Researcher: How does a binder cover exposed hydrophobic side chains on β-strands while also satisfying the polar groups around them? That is the problem at this site on the RNA-binding protein Hfq from Paenibacillus.

The target sequence is MSNNVQDLFLNQCRREKVKVTIFLANGVPMMGKIIHYDAYSIVIEVEKGGYQAFIYKHAILSIVPVFAVGITARQKCNVELHSNDLLSHCLMKKIPVELYLINGKKMTGTISHYDKYSLVLNSPDRKQNFIFKHGVSTILPSEKVILTTAKPI

The starting design, a 91-residue minibinder, is SEPEEMRRLARQNIRILREIEKNKKLSYVQLINLAAIASVAAEAAKGTPDEKEAFDLAKRFFERAERVDPKKAPQVKKYFKNFEKALAALN

Computed backbone of the complex, before any changes:
Amino acid sequence: MSNNVQDLFLNQCRREKVKVTIFLANGVPMMGKIIHYDAYSIVIEVEKGGYQAFIYKHAILSIVPVFAVGITARQKCNVELHSNDLLSHCLMKKIPVELYLINGKKMTGTISHYDKYSLVLNSPDRKQNFIFKHGVSTILPSEKVILTTAKPI
Amino acid sequence: SEPEEMRRLARQNIRILREIEKNKKLSYVQLINLAAIASVAAEAAKGTPDEKEAFDLAKRFFERAERVDPKKAPQVKKYFKNFEKALAALN
Repeated sequence: MSNNVQDLFLNQCRREKVKVTIFLANGVPMMGKIIHYDAYSIVIEVEKGGYQAFIYKHAILSIVPVFAVGITARQKCNVELHSNDLLSHCLMKKIPVELYLINGKKMTGTISHYDKYSLVLNSPDRKQNFIFKHGVSTILPSEKVILTTAKPI
Repeated sequence: SEPEEMRRLARQNIRILREIEKNKKLSYVQLINLAAIASVAAEAAKGTPDEKEAFDLAKRFFERAERVDPKKAPQVKKYFKNFEKALAALN
């Protein structure tokens, strides 16, 4: 069943035909509309009458639609809501984070969804950032996080 | 294997990009996107003859983008520098 956050986001972008900006690991952006995707790749169309290009997901750090797309599943898709990891805690407590991509780019916002391989970060300017975890270097919460499973002493 | 499949995709993209390059009416946004596709192809083809062809395609698309919209030339130079750095860092 394709109800993980990544599939919901990509499918909604395709359905709504929203223009997206794709940020590649090499620091070059591209813009287009997602017309197809599978487990390993995304196909984009630059504009009407244009070409179609295959891009492997591992070359992509993040995808930002020009307007936010609705992810109608629960905030947590295919991920257990346990308080013993940082992402779960930041999501449940709505703790703002600073997120650093492996190319050095810094992003700020709140995590609204995540799954095994991806997360959605909503920035203060209302941009919806879909981010592949393979592109994440560091996540710094804005306040101290106390994990519920930490042993005393 | 995945490296072999990535190289096949890169070669396919190079063929498509050579055909698209013949179109002289490409906009700035179209040229930046084509350069981006070529840059990924160059990385996927690292260490093969296709790397140089893809790199040259990316460079030509970036140069055309600068000519189409000269006000954005500093940004385009930044994109190309980032790509060069990323490509050089691959083993």

Modeller: It needs close nonpolar packing, plus partners for the polar groups it buries. All structures and outcomes here are predictions, not measurements. Each variant mutates the working design, meaning the best binder so far, and is compared with it.

Researcher: With F62M and Y79F, is binding tightened or loosened?

Modeller: Loosened, the prediction says. Binder position 62 still touches target V28, and 79 still touches target P29, so the contacts don't explain the decline. Either mutation could be responsible.

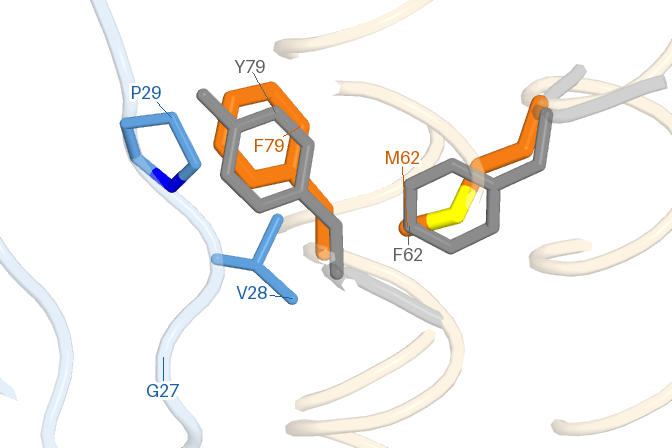
Y79F and F62M near target G27, V28 and P29, with old side chains gray, new ones orange and target residues blue. The close-ups each come from a single predicted structure, whose polar contacts are dashed; the description keeps to bonds found in a majority of the models.

Researcher: What does Y79G do to affinity?

Modeller: It sharply reduces predicted affinity. Binder Y79 rests against target P29, and with glycine the binder cannot be placed reliably. Losing the ring probably removes useful packing, and glycine may also weaken helix 4.

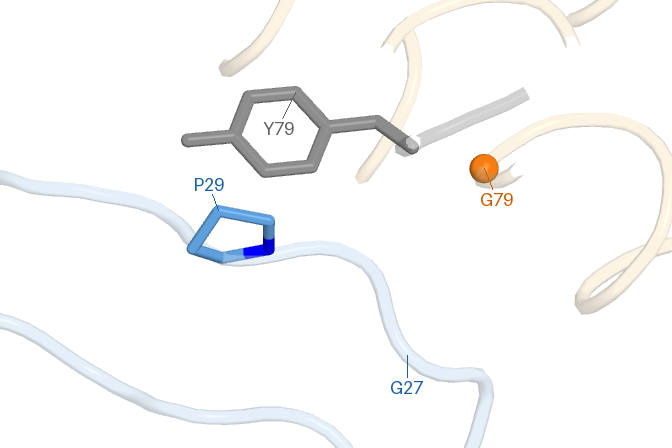
Y79G beside target G27 and P29.

Researcher: What is the expected affinity change for I20L with S39T?

Modeller: None to speak of. Leucine retains the packing against target Y51, and threonine, with its own hydroxyl, retains the hydrogen bond to target N26. Binder A36 and N82 lose touch with target V28 and G27, respectively, at no apparent net cost.

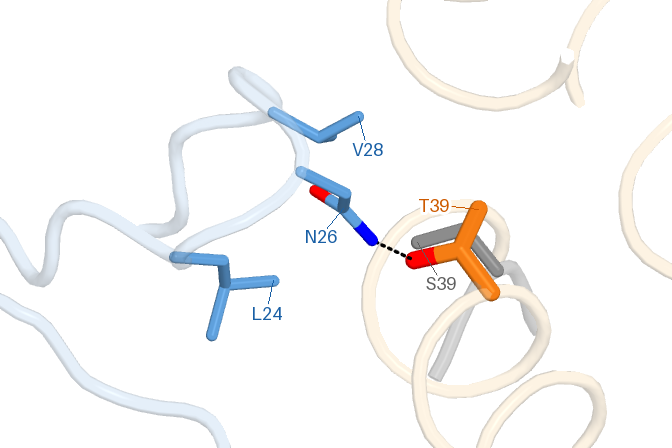
S39T near target L24, N26 and V28.

Researcher: Is N33P an improvement over the working design?

Modeller: No, it's a large predicted step backward. Binder N33 nestles against target M30, M31 and V46 and hydrogen-bonds to the M31 backbone. Proline yields no trustworthy complex, plausibly because it cannot donate a hydrogen bond and disrupts helix 2.

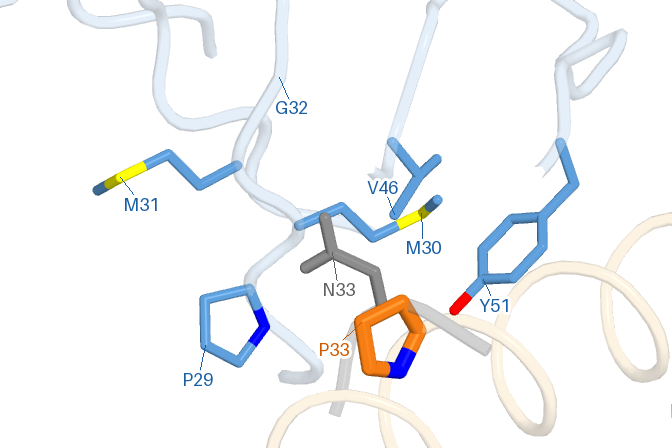
N33P among target M30, M31 and V46.

Researcher: Would N33W be preferred for engaging the target?

Modeller: No, the working design is predicted to bind far better. The variant has no dependable placement. Tryptophan is probably too bulky for the spot where asparagine reaches the backbone of target M31.

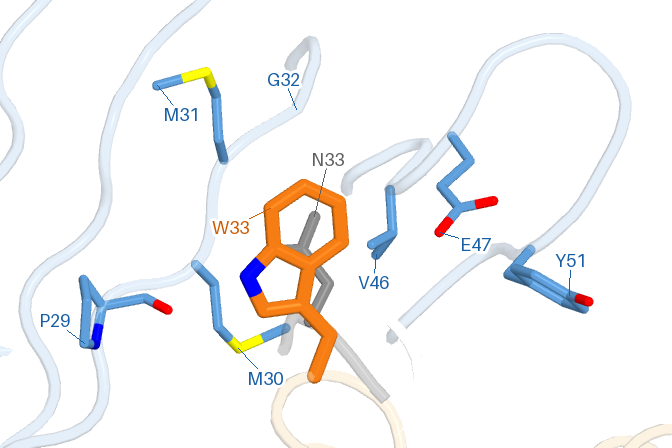
N33W among target M30, M31, V46 and Y51.

Researcher: Would you keep or drop the variant with E5L and L9M?

Modeller: Either way; modelled binding doesn't shift. Binder E5 only grazes target Y56, whereas L5 meets target Y40. Binder M9 covers target F54 and Y56 as leucine does. With no net gain, the starting design stays.

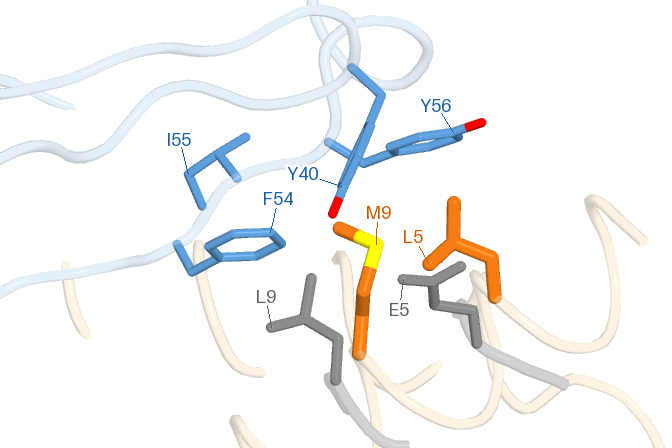
L9M and E5L near target Y40, F54 and Y56.

Researcher: With N13Q and Y79W, is binding tightened or loosened?

Modeller: Tightened, by the look of the prediction, so both enter the working design. Binder N13 skims target F54, while Q13 makes no consistent contact here. Binder W79 stays on target P29, though binder M6 and A36 lose contacts with target Y56 and V28. The broader ring may cover the proline better, but neither mutation is tested alone.

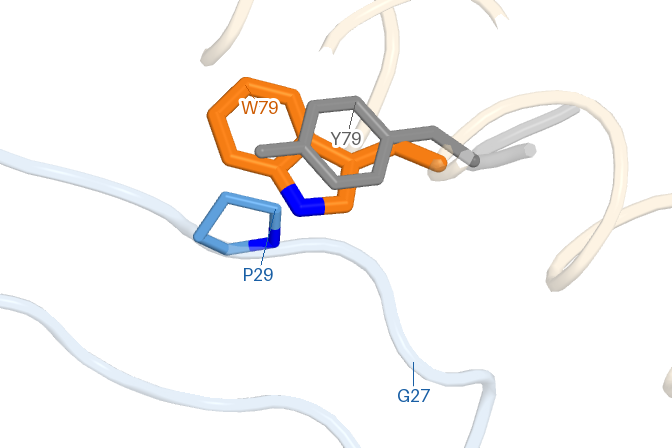
Y79W beside target G27 and P29.

Researcher: What do Q12R and L34F do to affinity?

Modeller: They raise computed affinity, and both carry forward. Binder position 12 has no regular partner before or after. Binder L34 no longer holds its starting contact with target Y51, and F34 restores it. Packing between aromatic rings is a plausible reason, though the arginine could contribute.

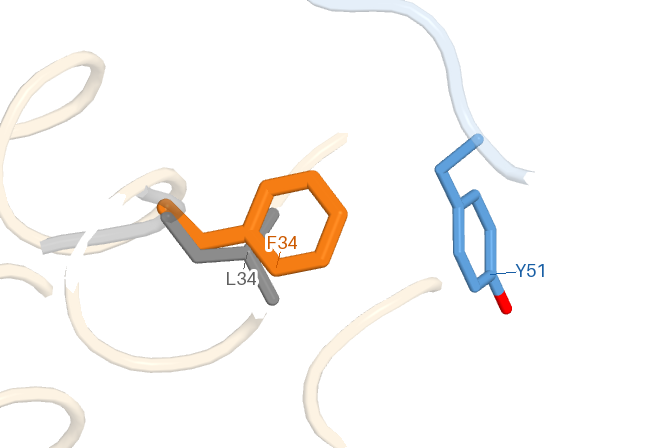
L34F beside target Y51.

Researcher: What affinity change is expected for A36Y with F83H?

Modeller: A large predicted decrease, leaving the binder's placement uncertain. Beforehand, binder A36 sits against target M30, and binder F83 brushes target N26 and V28. Tyrosine may overcrowd the space alanine fits, but the more polar histidine could also be at fault.

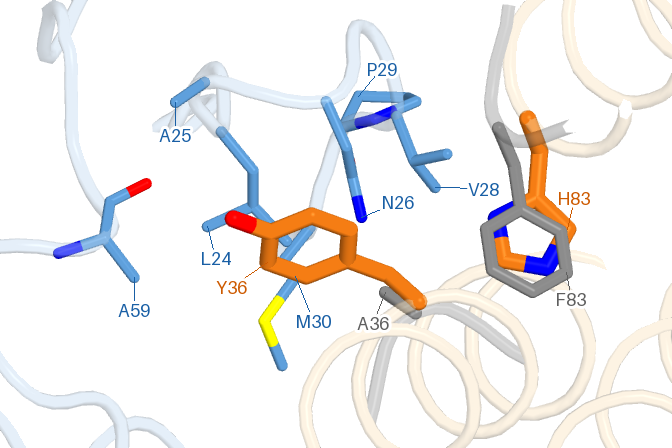
A36Y and F83H laid onto the earlier design's pose, near target N26, V28 and M30.

Researcher: Does F62A improve on the working design?

Modeller: No, it's a major setback in predicted binding. Binder F62 leans on target V28, and with alanine no convincing complex emerges. Removing the ring probably leaves a gap at the interface or between the binder's helices.

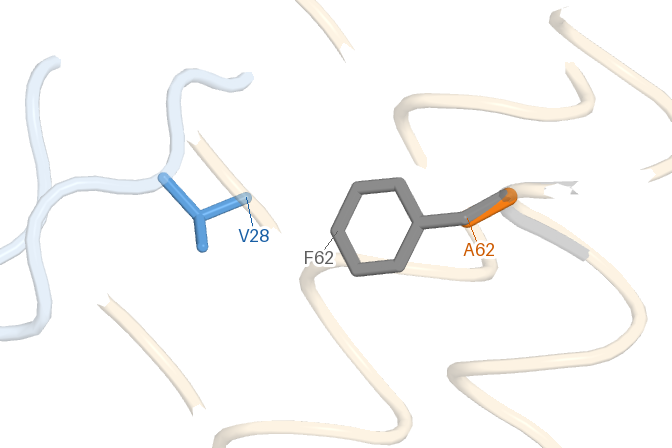
F62A laid onto the earlier design's pose, beside target V28.

Researcher: Would K78R with A86F be preferred over the working design?

Modeller: No, neither design is predicted to bind better. Binder K78 lies near the similarly positive target K105, while R78 has no settled contact. Binder F86 adds target A25 to alanine's contact with target N26, but binder N82 loses a hydrogen bond to the target G27 backbone. These changes may cancel.

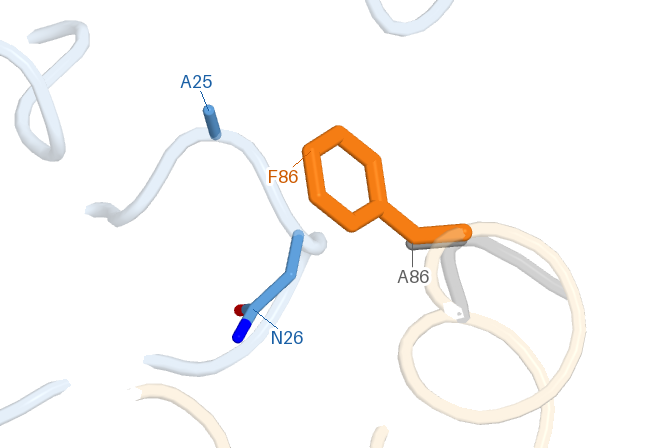
A86F beside target A25 and N26.

Researcher: Would you keep L9R or drop it?

Modeller: Either way; expected binding holds level, so leucine stays. Binder position 9 trades target Y56 for F54, and contacts reshuffle around target M30, M31, V46 and Y51. Arginine's long hydrocarbon stem may stand in for leucine.

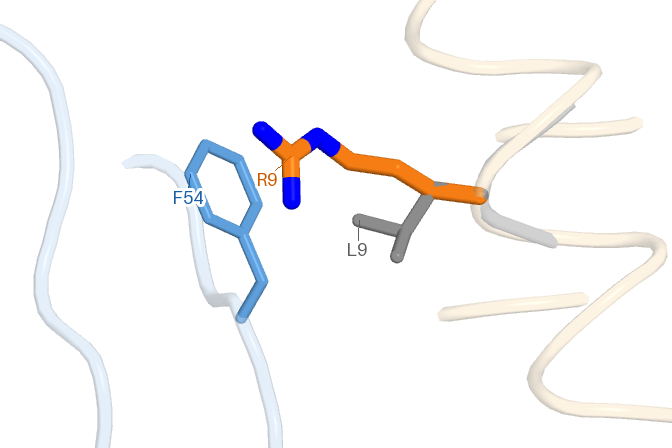
L9R beside target F54, with the old binder laid onto the new pose.

Researcher: Do I20T and F83W tighten binding or loosen it?

Modeller: They loosen it, as modelled. Binder position 20 still meets target Y51, and tryptophan packs against target N26 and V28, which phenylalanine only brushes. Binder N33 and A36 gain contacts too, but binder N82 loses its packing and hydrogen bond with target G27. That loss, or threonine's smaller nonpolar surface, may outweigh the gains.

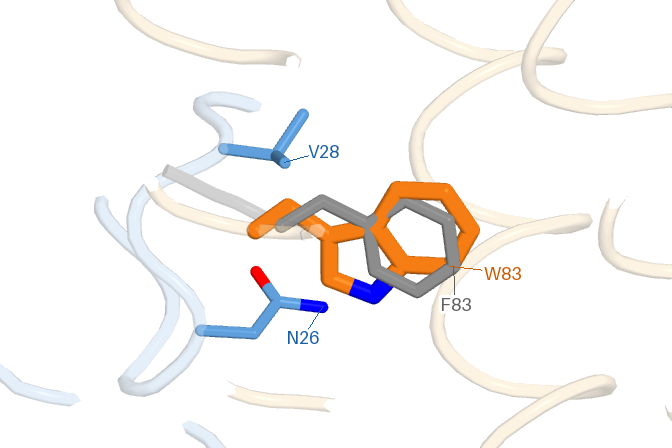
F83W beside target N26 and V28.

Researcher: What does I20R do to affinity?

Modeller: It raises predicted affinity and joins the working design. Isoleucine touches target Y51, whereas arginine lies against target E47 and forms a salt bridge with it. Binder I16 takes up Y51, and binder N33 gains packing while binder L9, V29 and Q30 lose some. Pairing with the loop's negative charge is the likely benefit.

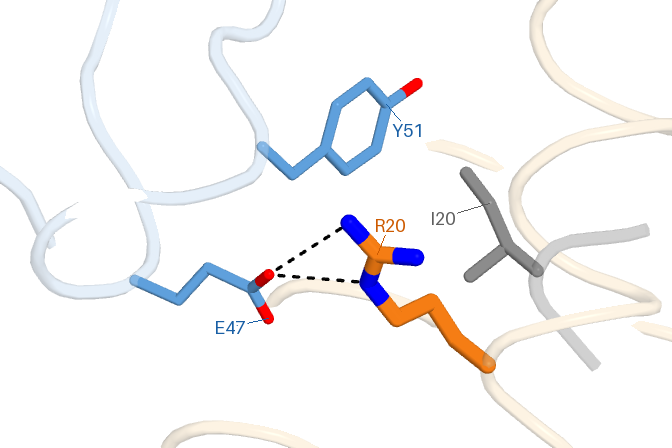
I20R near target E47 and Y51.

Researcher: What is the expected affinity change for M6F with A36M?

Modeller: A steep predicted decrease. Binder M6 and A36 contact target Y56 and M30, respectively, but the variant has no credible bound arrangement. Crowding at position 36 would also fit the A36Y result, although both variants carry a second mutation.

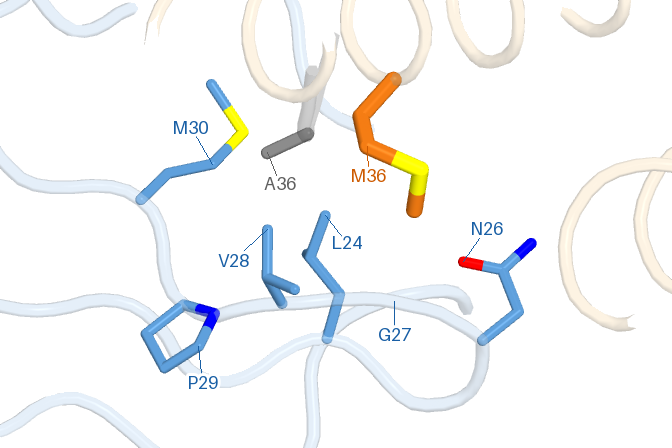
A36M near target L24, V28 and M30.

Researcher: Is N82S with A86S an improvement?

Modeller: No, predicted binding is on par. Binder position 82 exchanges packing against target G27 for a hydrogen bond to the target N26 backbone, and binder S86 touches N26 as alanine does. Small polar side chains seem tolerated beside this loop.

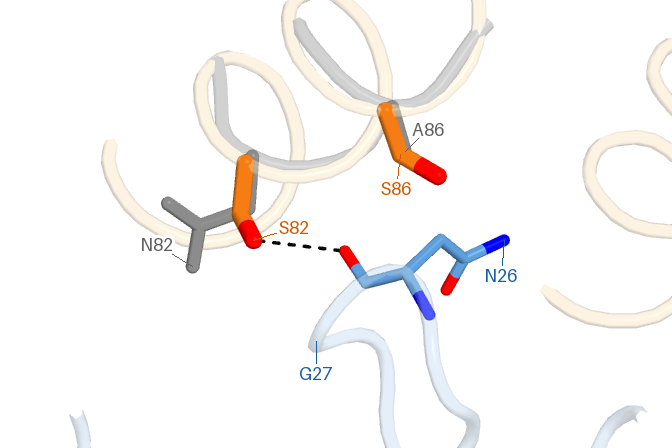
N82S and A86S beside target N26 and G27.

Researcher: Would N33E with N82Q be preferred?

Modeller: No, the working design is expected to bind much better. Binder E33 keeps the hydrogen bond to the target M31 backbone and contact with target V46, shifting other packing from target M31 to M30. Binder Q82 stays on target G27. However, binder R20 loses its salt bridge and settles against target Y51, and binder I16 and V29 lose contacts. Partly burying glutamate's charge may be costly, though the mutations aren't separated.

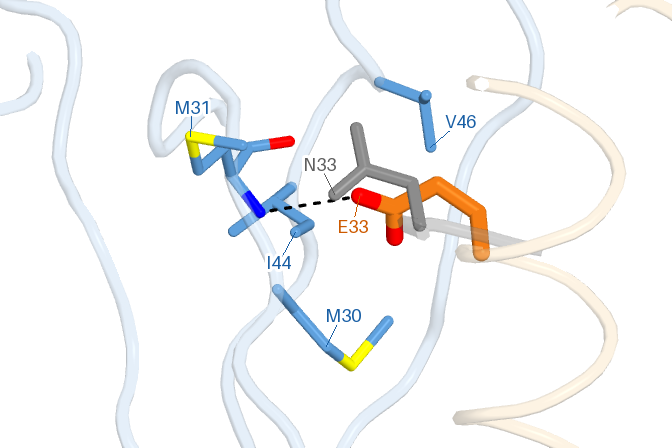
N33E among target M30, M31, I44 and V46.

Researcher: Would you keep E2S or drop it?

Modeller: Either way; computed binding doesn't move, so glutamate stays. Neither side chain engages the target consistently. Binder S1 picks up target Y56, and binder N33 and I37 pick up target M30, without evident benefit.

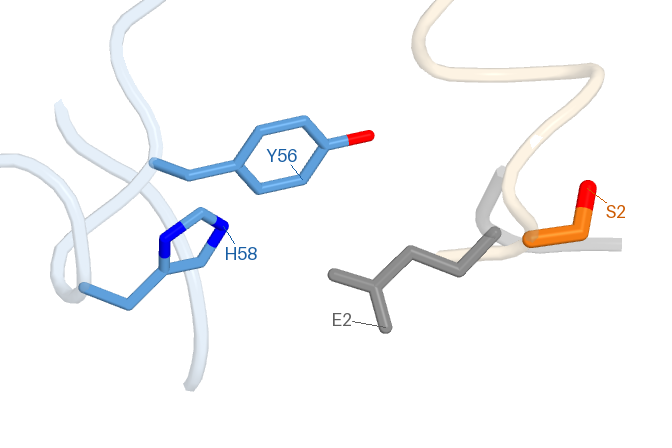
E2S with target Y56 and H58.

Researcher: Which design comes out best overall?

Modeller: The one carrying Q12R, N13Q, I20R, L34F and Y79W. It is predicted to bind far better than the starting design, with a confidently modelled interface.

Its sequence is SEPEEMRRLARRQIRILREREKNKKLSYVQLINFAAIASVAAEAAKGTPDEKEAFDLAKRFFERAERVDPKKAPQVKKWFKNFEKALAALN

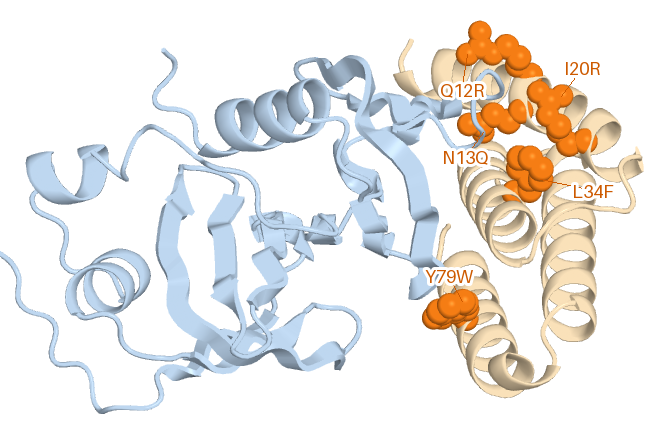
The whole final complex, with the target pale blue, the binder pale orange and side chains that differ from the start as orange spheres.

Researcher: So what does this target want from a binder?

Modeller: The predictions favor a close-fitting helix 2. Binder N33 offers a compact, neutral amide to the target M31 backbone, while nonpolar binder A36, I37 and V40 cover target M30, V46, A53 and L24. Binder S39 and E43 hydrogen-bond to target N26.

Around that helix they favor aromatic rings, with binder F62 on target V28, binder W79 on target P29 and binder F34 on target Y51, although the last two arrive with companion mutations. One companion, Q13, hydrogen-bonds to the target F54 backbone in the final model. The clearest single gain is arginine at binder position 20, facing target E47.

Binder positions 2, 9 and 86 appear forgiving. The predictions argue against stripping the rings from binder positions 62 and 79 and against proline or tryptophan at 33. Less certainly, since the evidence comes from paired mutations, they also disfavor a negative charge at 33 and bulk at 36.